# Swapping residues in a minibinder against an anti-sigma factor antagonist

The target is the anti-sigma factor antagonist of Polymorphospora rubra, or possibly one domain of it.

Target sequence: MTFSTFNDLASLDALTLTWVTVGDGRVVLSVTGEVDIATSGELDRTLANVLHRPSVHRIEVDLAGLRFLDASGILALLRGSDRARRRGCQLLLTNVTPGVRRVLQITGASSVLGLGDGR

Starting binder: SLRDFFVKQMKEFVRDTEYEDSEEVEEKIEEIAKALEERDYDEVEELVEEISEILKDSENRILRTGFRAIILSIVEISGEPEFAEKLIEIMDKD

Folding the sequences together gives this model.
Amino acid sequence: MTFSTFNDLASLDALTLTWVTVGDGRVVLSVTGEVDIATSGELDRTLANVLHRPSVHRIEVDLAGLRFLDASGILALLRGSDRARRRGCQLLLTNVTPGVRRVLQITGASSVLGLGDGR
Amino acid sequence: SLRDFFVKQMKEFVRDTEYEDSEEVEEKIEEIAKALEERDYDEVEELVEEISEILKDSENRILRTGFRAIILSIVEISGEPEFAEKLIEIMDKD
């Protein structure tokens, strides 16, 4: 059995954030939908909540379902990364689509944010 | 407005990073917003260069990256692609 989540979450126009603890202080946060001025606060709050969990030392932000990312979303990720670093926690982005990668590159965020599968 | 939103976002971001000279940067960001409203693109270029020099000395790479993201988004909203290229050159002088 591969997945317990529904693909219906990817059909929403709003932002859907889910996370699971995968062992050894690792959390996978799945981001589906759009991060913009209306939704970026939710991303910011969720990252802060995950960082408050005991023994978290690695957060993998899975962007496979992310369809749109603007400057407000980039700021939320940068805040999360800065907060994680201050607590000895590593924040990585995974499954970054080509369009999101280009936005991260143009802004210079790709040099600051860890890209776990960006080779 | 979208411009007001991005100005607010940058001010909150600067405060979150506890940058010592944040008041000066915040004032210049507000001046950028005013200059864009007046379509005074030469003034925007000057202000972006000034902020870039201030942030260059801070060694706060997170703050510099956030500033770039906001400025590029504001320029894209303006619909002036040649201006966006000019600002990228200014911010990339380092």

Every structure and binding effect described here was predicted by computation, and none was measured.

## The binder's helices

The first step made S22D in binder helix 2 and A84L in helix 5, and predicted affinity was compromised. Neither the start nor the variant could be placed reliably on the target, so contacts offered no explanation. The start remained the reference, the best design so far.

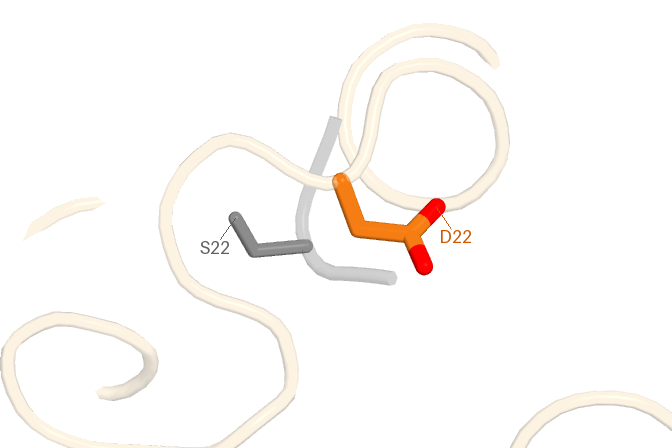
S22D, with the old binder overlaid on the new pose and no target residue near enough to draw; close-ups show old side chains in gray, new ones in orange and target residues in blue. Only one of the repeated predictions is pictured each time, with dashes for its possible hydrogen bonds; the description keeps to bonds found in a majority of the models.

With F6M in helix 1 and A69E in helix 4, predicted binding went down. The pose was still uncertain, leaving the cause unknown, and both swaps were dropped.

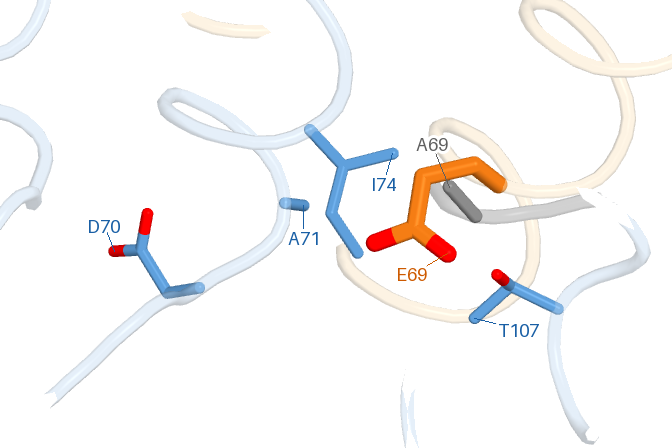
A69E with target D70, A71, I74 and T107.

For T65V with S73A, both in helix 4, the binding outlook was likely positive. A credible pose appeared, with V65 against target L78, G108 and A109, and A73 grazing target A71. Each swap removed a hydroxyl, which plausibly suited a nonpolar surface. The pair became the reference.

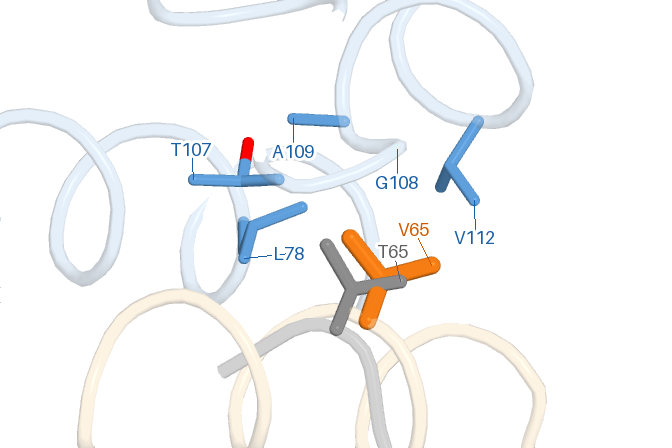
T65V with target L78, T107, G108, A109 and V112.

The variant carrying F6M and A69F was predicted to bind far more weakly than this reference. Binder F6 had rested on target I37, and A69 on target I74 and T107, but the pose now became unreliable. A phenyl ring may not have fitted the alanine's space, though F6M could also have contributed.

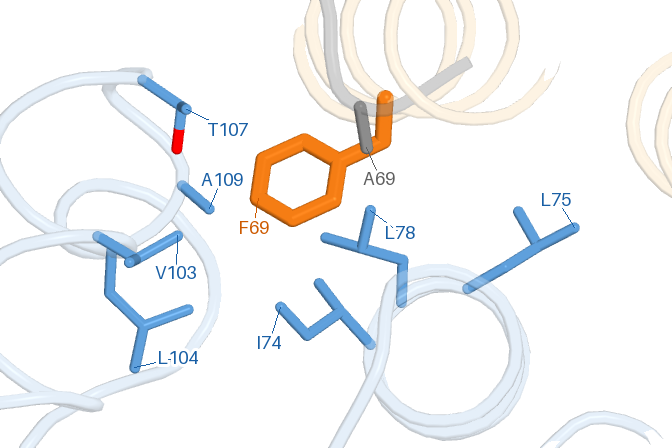
A69F with target I74, L75, L78, T107 and A109, among others.

After Q9M and G66I, predicted affinity was severely compromised. Binder Q9 had brushed target L75 and R79, and G66 had brushed L75 and L78. The variant had no dependable placement. One possibility is that a branched side chain in place of glycine held helix 4 away from the leucines.

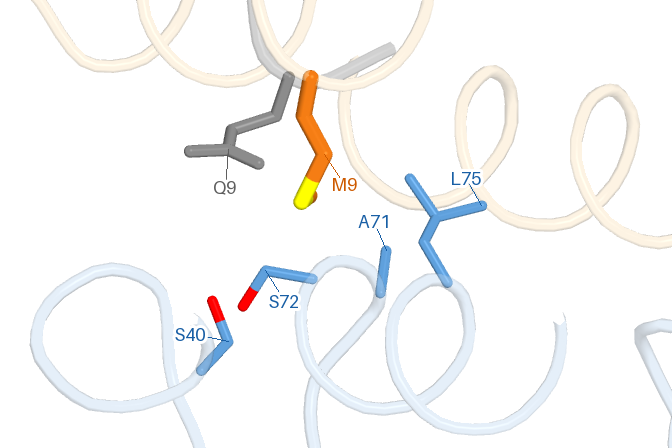
Q9M, overlaid on the earlier design's pose, with target S40, A71, S72 and L75.

## Contacts along helices 1 and 4

Making F6Y and I62Y sent predicted binding sharply up. Binder Y6 kept the contact with target I37 and added A71 and S72, while Y62 kept target L78, D82 and V112 and added S81. Tyrosine's ring and hydroxyl may suit such borders between greasy and polar surface. Binder E12 also gained a salt bridge to target R79, and N60 a hydrogen bond to target D82. Both swaps entered the reference, their separate shares unknown.

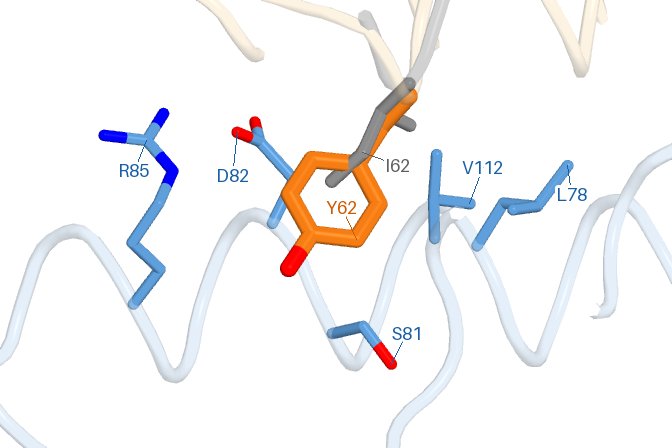
I62Y with target L78, S81, D82, R85 and V112.

The binding outlook for A73S alone was likely negative. Either residue only grazed target A71, and binder F5 even gained contact with target S72, so the contacts did not explain the loss. Alanine's greater preference for helices may have mattered, and it stayed.

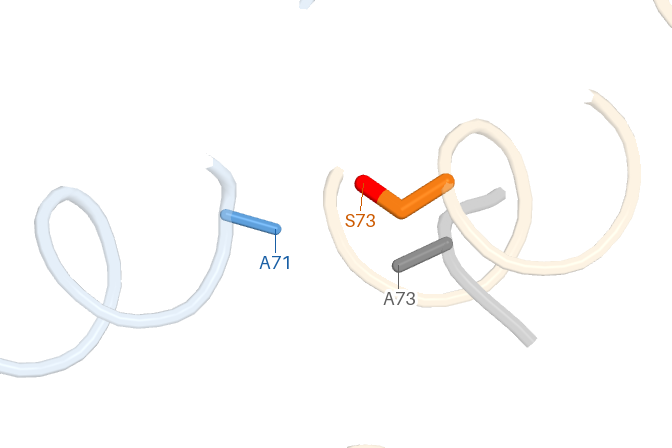
A73S with target A71.

The variant with L2F and N60V was a much weaker predicted binder. Position 2 lay against target I37 either way, but valine in the binder's loop could not replace N60's hydrogen bond to target D82. That loss may have outweighed new contacts from binder F5 to target S72 and from Y6 to target D70, although L2F was not tested separately.

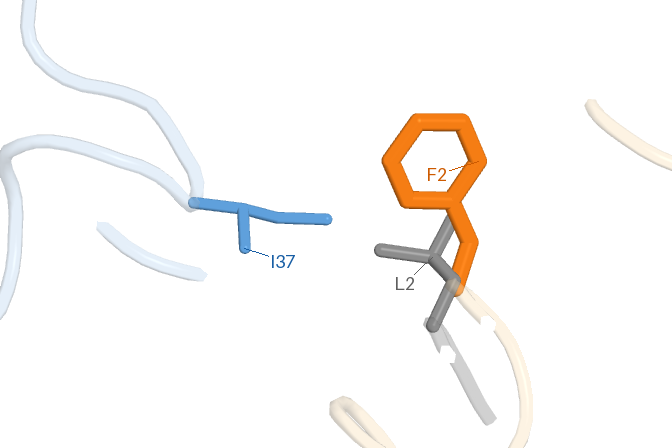
L2F with target I37.

With R68Y and A69R, predicted affinity was badly compromised. Binder R68 had hydrogen-bonded to the backbone of target I106 and T107, while A69 lightly touched target A71 and I74. The variant lost its reliable pose. Removing the arginine's hydrogen bonds, crowding position 69, or both could have been responsible.

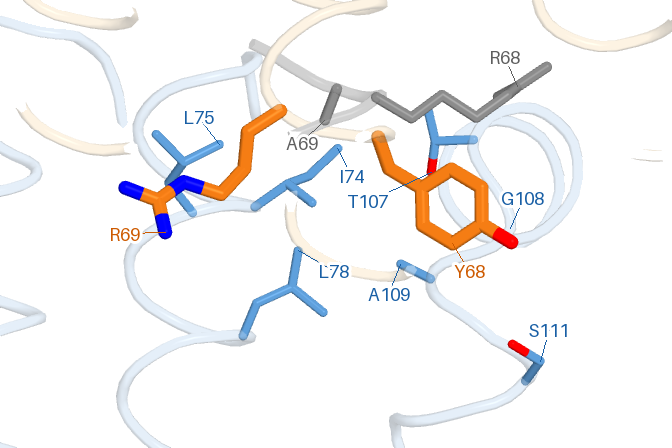
R68Y and A69R with target I74, L75, L78, T107, G108, A109 and S111.

Combining E12D and R68I drove predicted binding far down. The shorter D12 hardly reached target R79, losing the salt bridge. Binder I68 leaned on target T107, but its side chain could not donate hydrogen bonds to the backbone. A new salt bridge from binder E18 to target R86 apparently did not compensate.

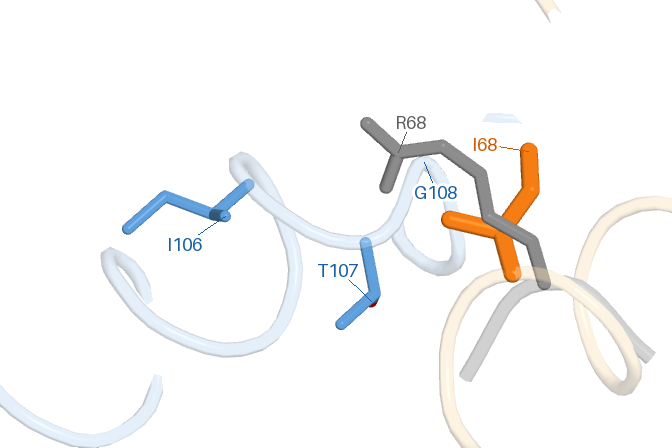
R68I with target I106, T107 and G108.

For E12Q with V65S, the binding outlook was likely very negative. Neutral Q12 lost the salt bridge to target R79. Binder S65 still met target L78, but traded valine's packing against G108, A109 and V112 for hydrogen bonds to the backbone of T107 and A109, probably a poor exchange on a nonpolar patch. Binder D16 also lost its bonds to target R83 and R86, and Y6 left target S72, though E18 paired with R86. The reference was unchanged.

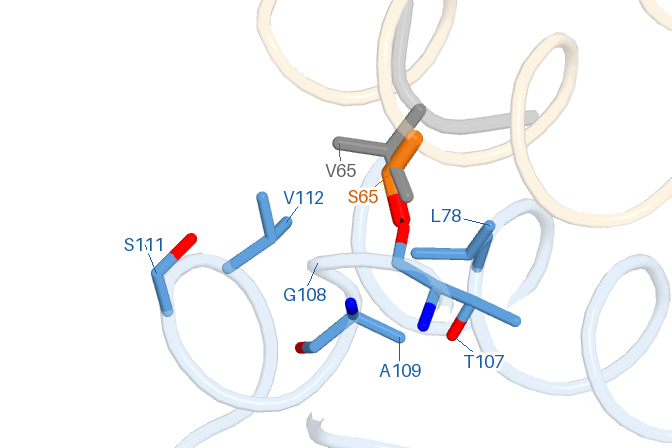
V65S with target L78, T107, G108, A109, S111 and V112.

## Helix 1 near target I37 and S72

The F5T variant was a stronger predicted binder than the reference, and replaced it. Threonine touched target I37 just as phenylalanine had. Meanwhile binder Q9 gained a hydrogen bond to target S72, and Y6 lost its contact there. The smaller side chain may have let helix 1 settle differently.

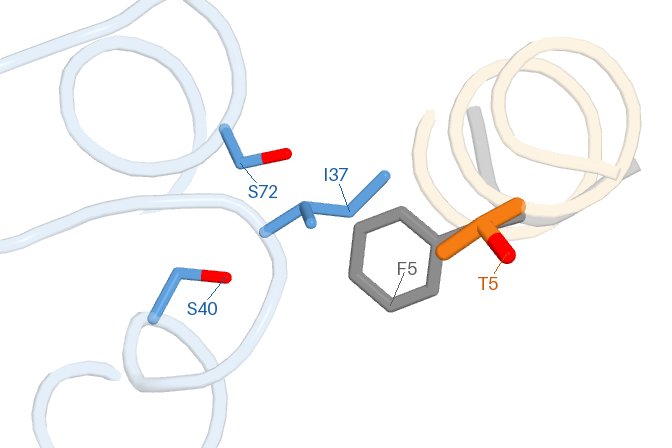
F5T with target I37, S40 and S72.

Predicted affinity after T5I was essentially unaltered. Isoleucine also lay against target I37, while binder R68 lost its packing with target T107. The tie suggested that a compact, branched side chain mattered more here than a hydroxyl. T5 was retained.

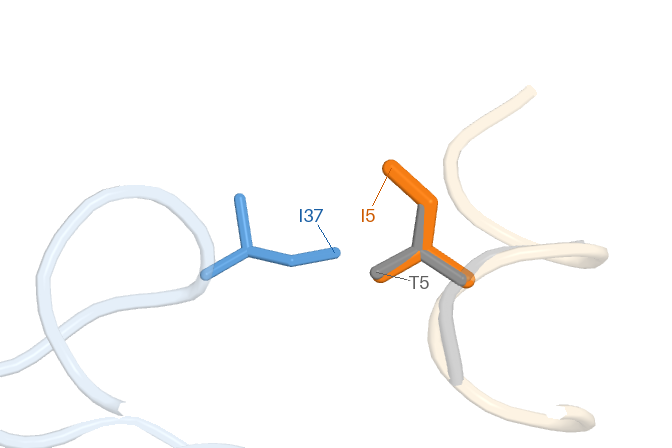
T5I with target I37.

With Q9N and M10W, predicted binding dropped steeply. Binder Q9 had hydrogen-bonded to target S40 and S72, but the shorter N9 only skimmed I37, S72 and L75. Despite its bulk, W10 made as little contact with target L75 as methionine had. The salt bridge from binder E12 to target R79 also disappeared, though Y62 gained a hydrogen bond to target S81. Lost reach at position 9 was one plausible cause.

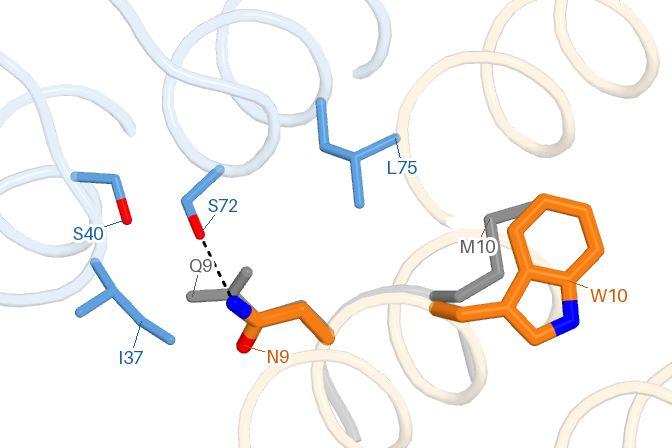
Q9N and M10W with target I37, S40, S72 and L75.

The binding outlook for Y6W was likely negative. Tryptophan kept the contact with target I37, but binder Q9 exchanged its hydrogen bond to target S72 for packing against I37. Binder D16 lost its salt bridge to target R86, while Y62 bonded to target S81. The larger ring may have nudged helix 1 out of position, and Y6 stayed.

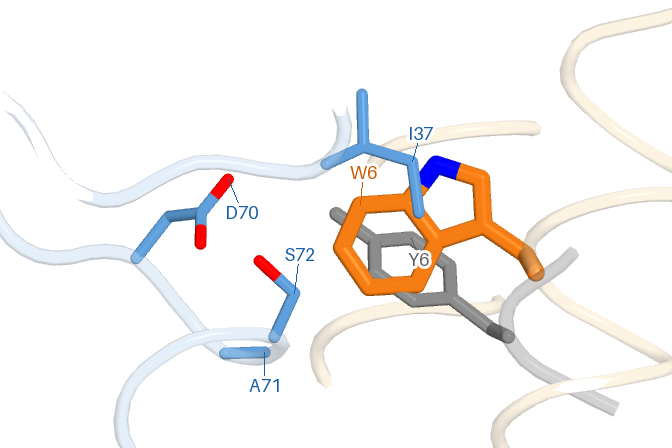
Y6W with target I37, D70, A71 and S72.

Set against the reference, the variant with Q9M and M10F was predicted to bind more strongly. Binder M9 gave up glutamine's hydrogen bonds and instead nestled against target I37 and S72, while F10 still only grazed target L75. Binder Y6 regained target S72, and E12's salt bridge to target R79 gave way to a backbone hydrogen bond. Methionine's long, flexible side chain may have suited the spot, though neither swap was isolated. Both were carried forward. In hindsight, this cast suspicion on G66I in the earlier pairing with Q9M, although the surrounding sequence had since changed.

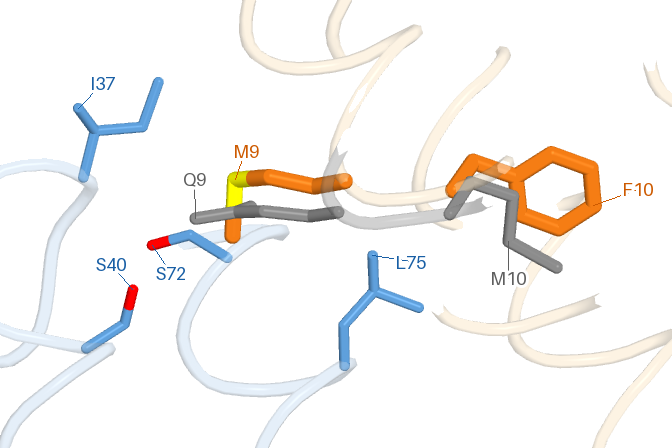
Q9M and M10F with target I37, S40, S72 and L75.

## A binder loop and helix 4

For D21E with A73S, predicted affinity was compromised. Position 21, in a binder loop, made no lasting target contact either way, and position 73 again only brushed target A71. Binder Y62 and A69 gained contacts, while Y6, E12 and D16 lost interactions with target S72, R79 and R86, respectively. The result matched that of A73S alone, and the pair was dropped.

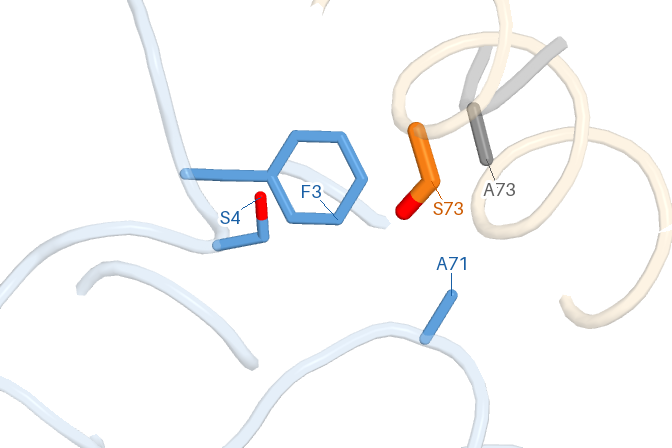
A73S with target F3, S4 and A71.

When G66A was made, predicted binding stayed about the same. Where glycine had skimmed target L75 and L78, the new methyl group sat against L75, and binder Y62 gained a hydrogen bond to target S81. Lost interactions of binder Y6, E12 and N60 with target S72, R79 and D82, respectively, may have offset these gains. G66 was kept.

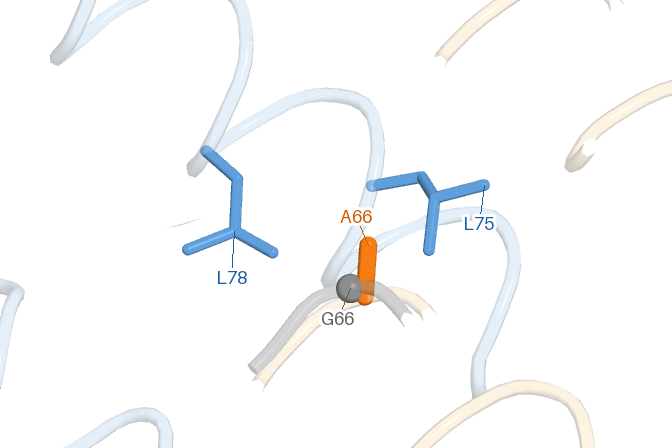
G66A with target L75 and L78.

## The whole interface

The best design carried F5T, F6Y, Q9M, M10F, I62Y, T65V and S73A. It had a confidently modelled interface and was predicted to bind far better than the start.

Final binder: SLRDTYVKMFKEFVRDTEYEDSEEVEEKIEEIAKALEERDYDEVEELVEEISEILKDSENRYLRVGFRAIILAIVEISGEPEFAEKLIEIMDKD

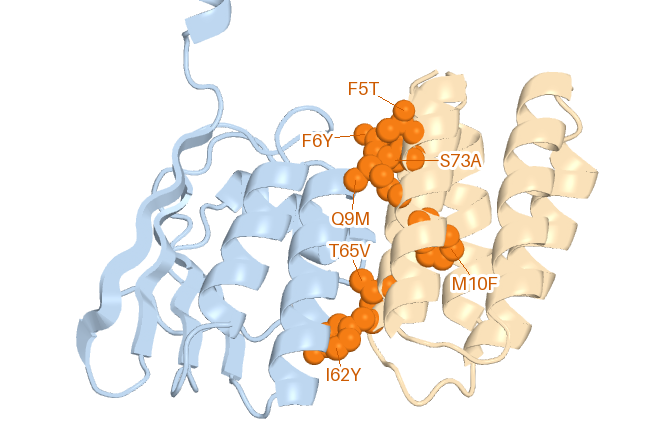
The final complex, with the target in pale blue, the binder in pale orange and side chains that differ from the start as orange spheres.

On helix 1, the predictions favored surrounding target I37 with binder L2, a compact threonine or isoleucine at 5, tyrosine at 6 and methionine at 9, the last introduced alongside F10. In the final model, Y6 also hydrogen-bonded to target D70. Further along, binder F13 covered target L75, L78 and R79, and acidic D16 paired with target R79, R83 and R86 despite lying near the like-charged D82.

On helix 4, they favored tyrosine at 62 and valine at 65 over target L78 and V112, small residues at 66 and 69, and alanine at 73. The preferred designs also kept the hydrogen bonds from binder N60 to target D82 and from R68 to the backbone of target I106 and T107.

The predictions argued against W6 and S73, each tested alone. On the less certain evidence of paired swaps, they also argued against bulk at 66 or 69, a polar residue at 65, a shortened side chain at 9 or 12, and replacing N60 or R68.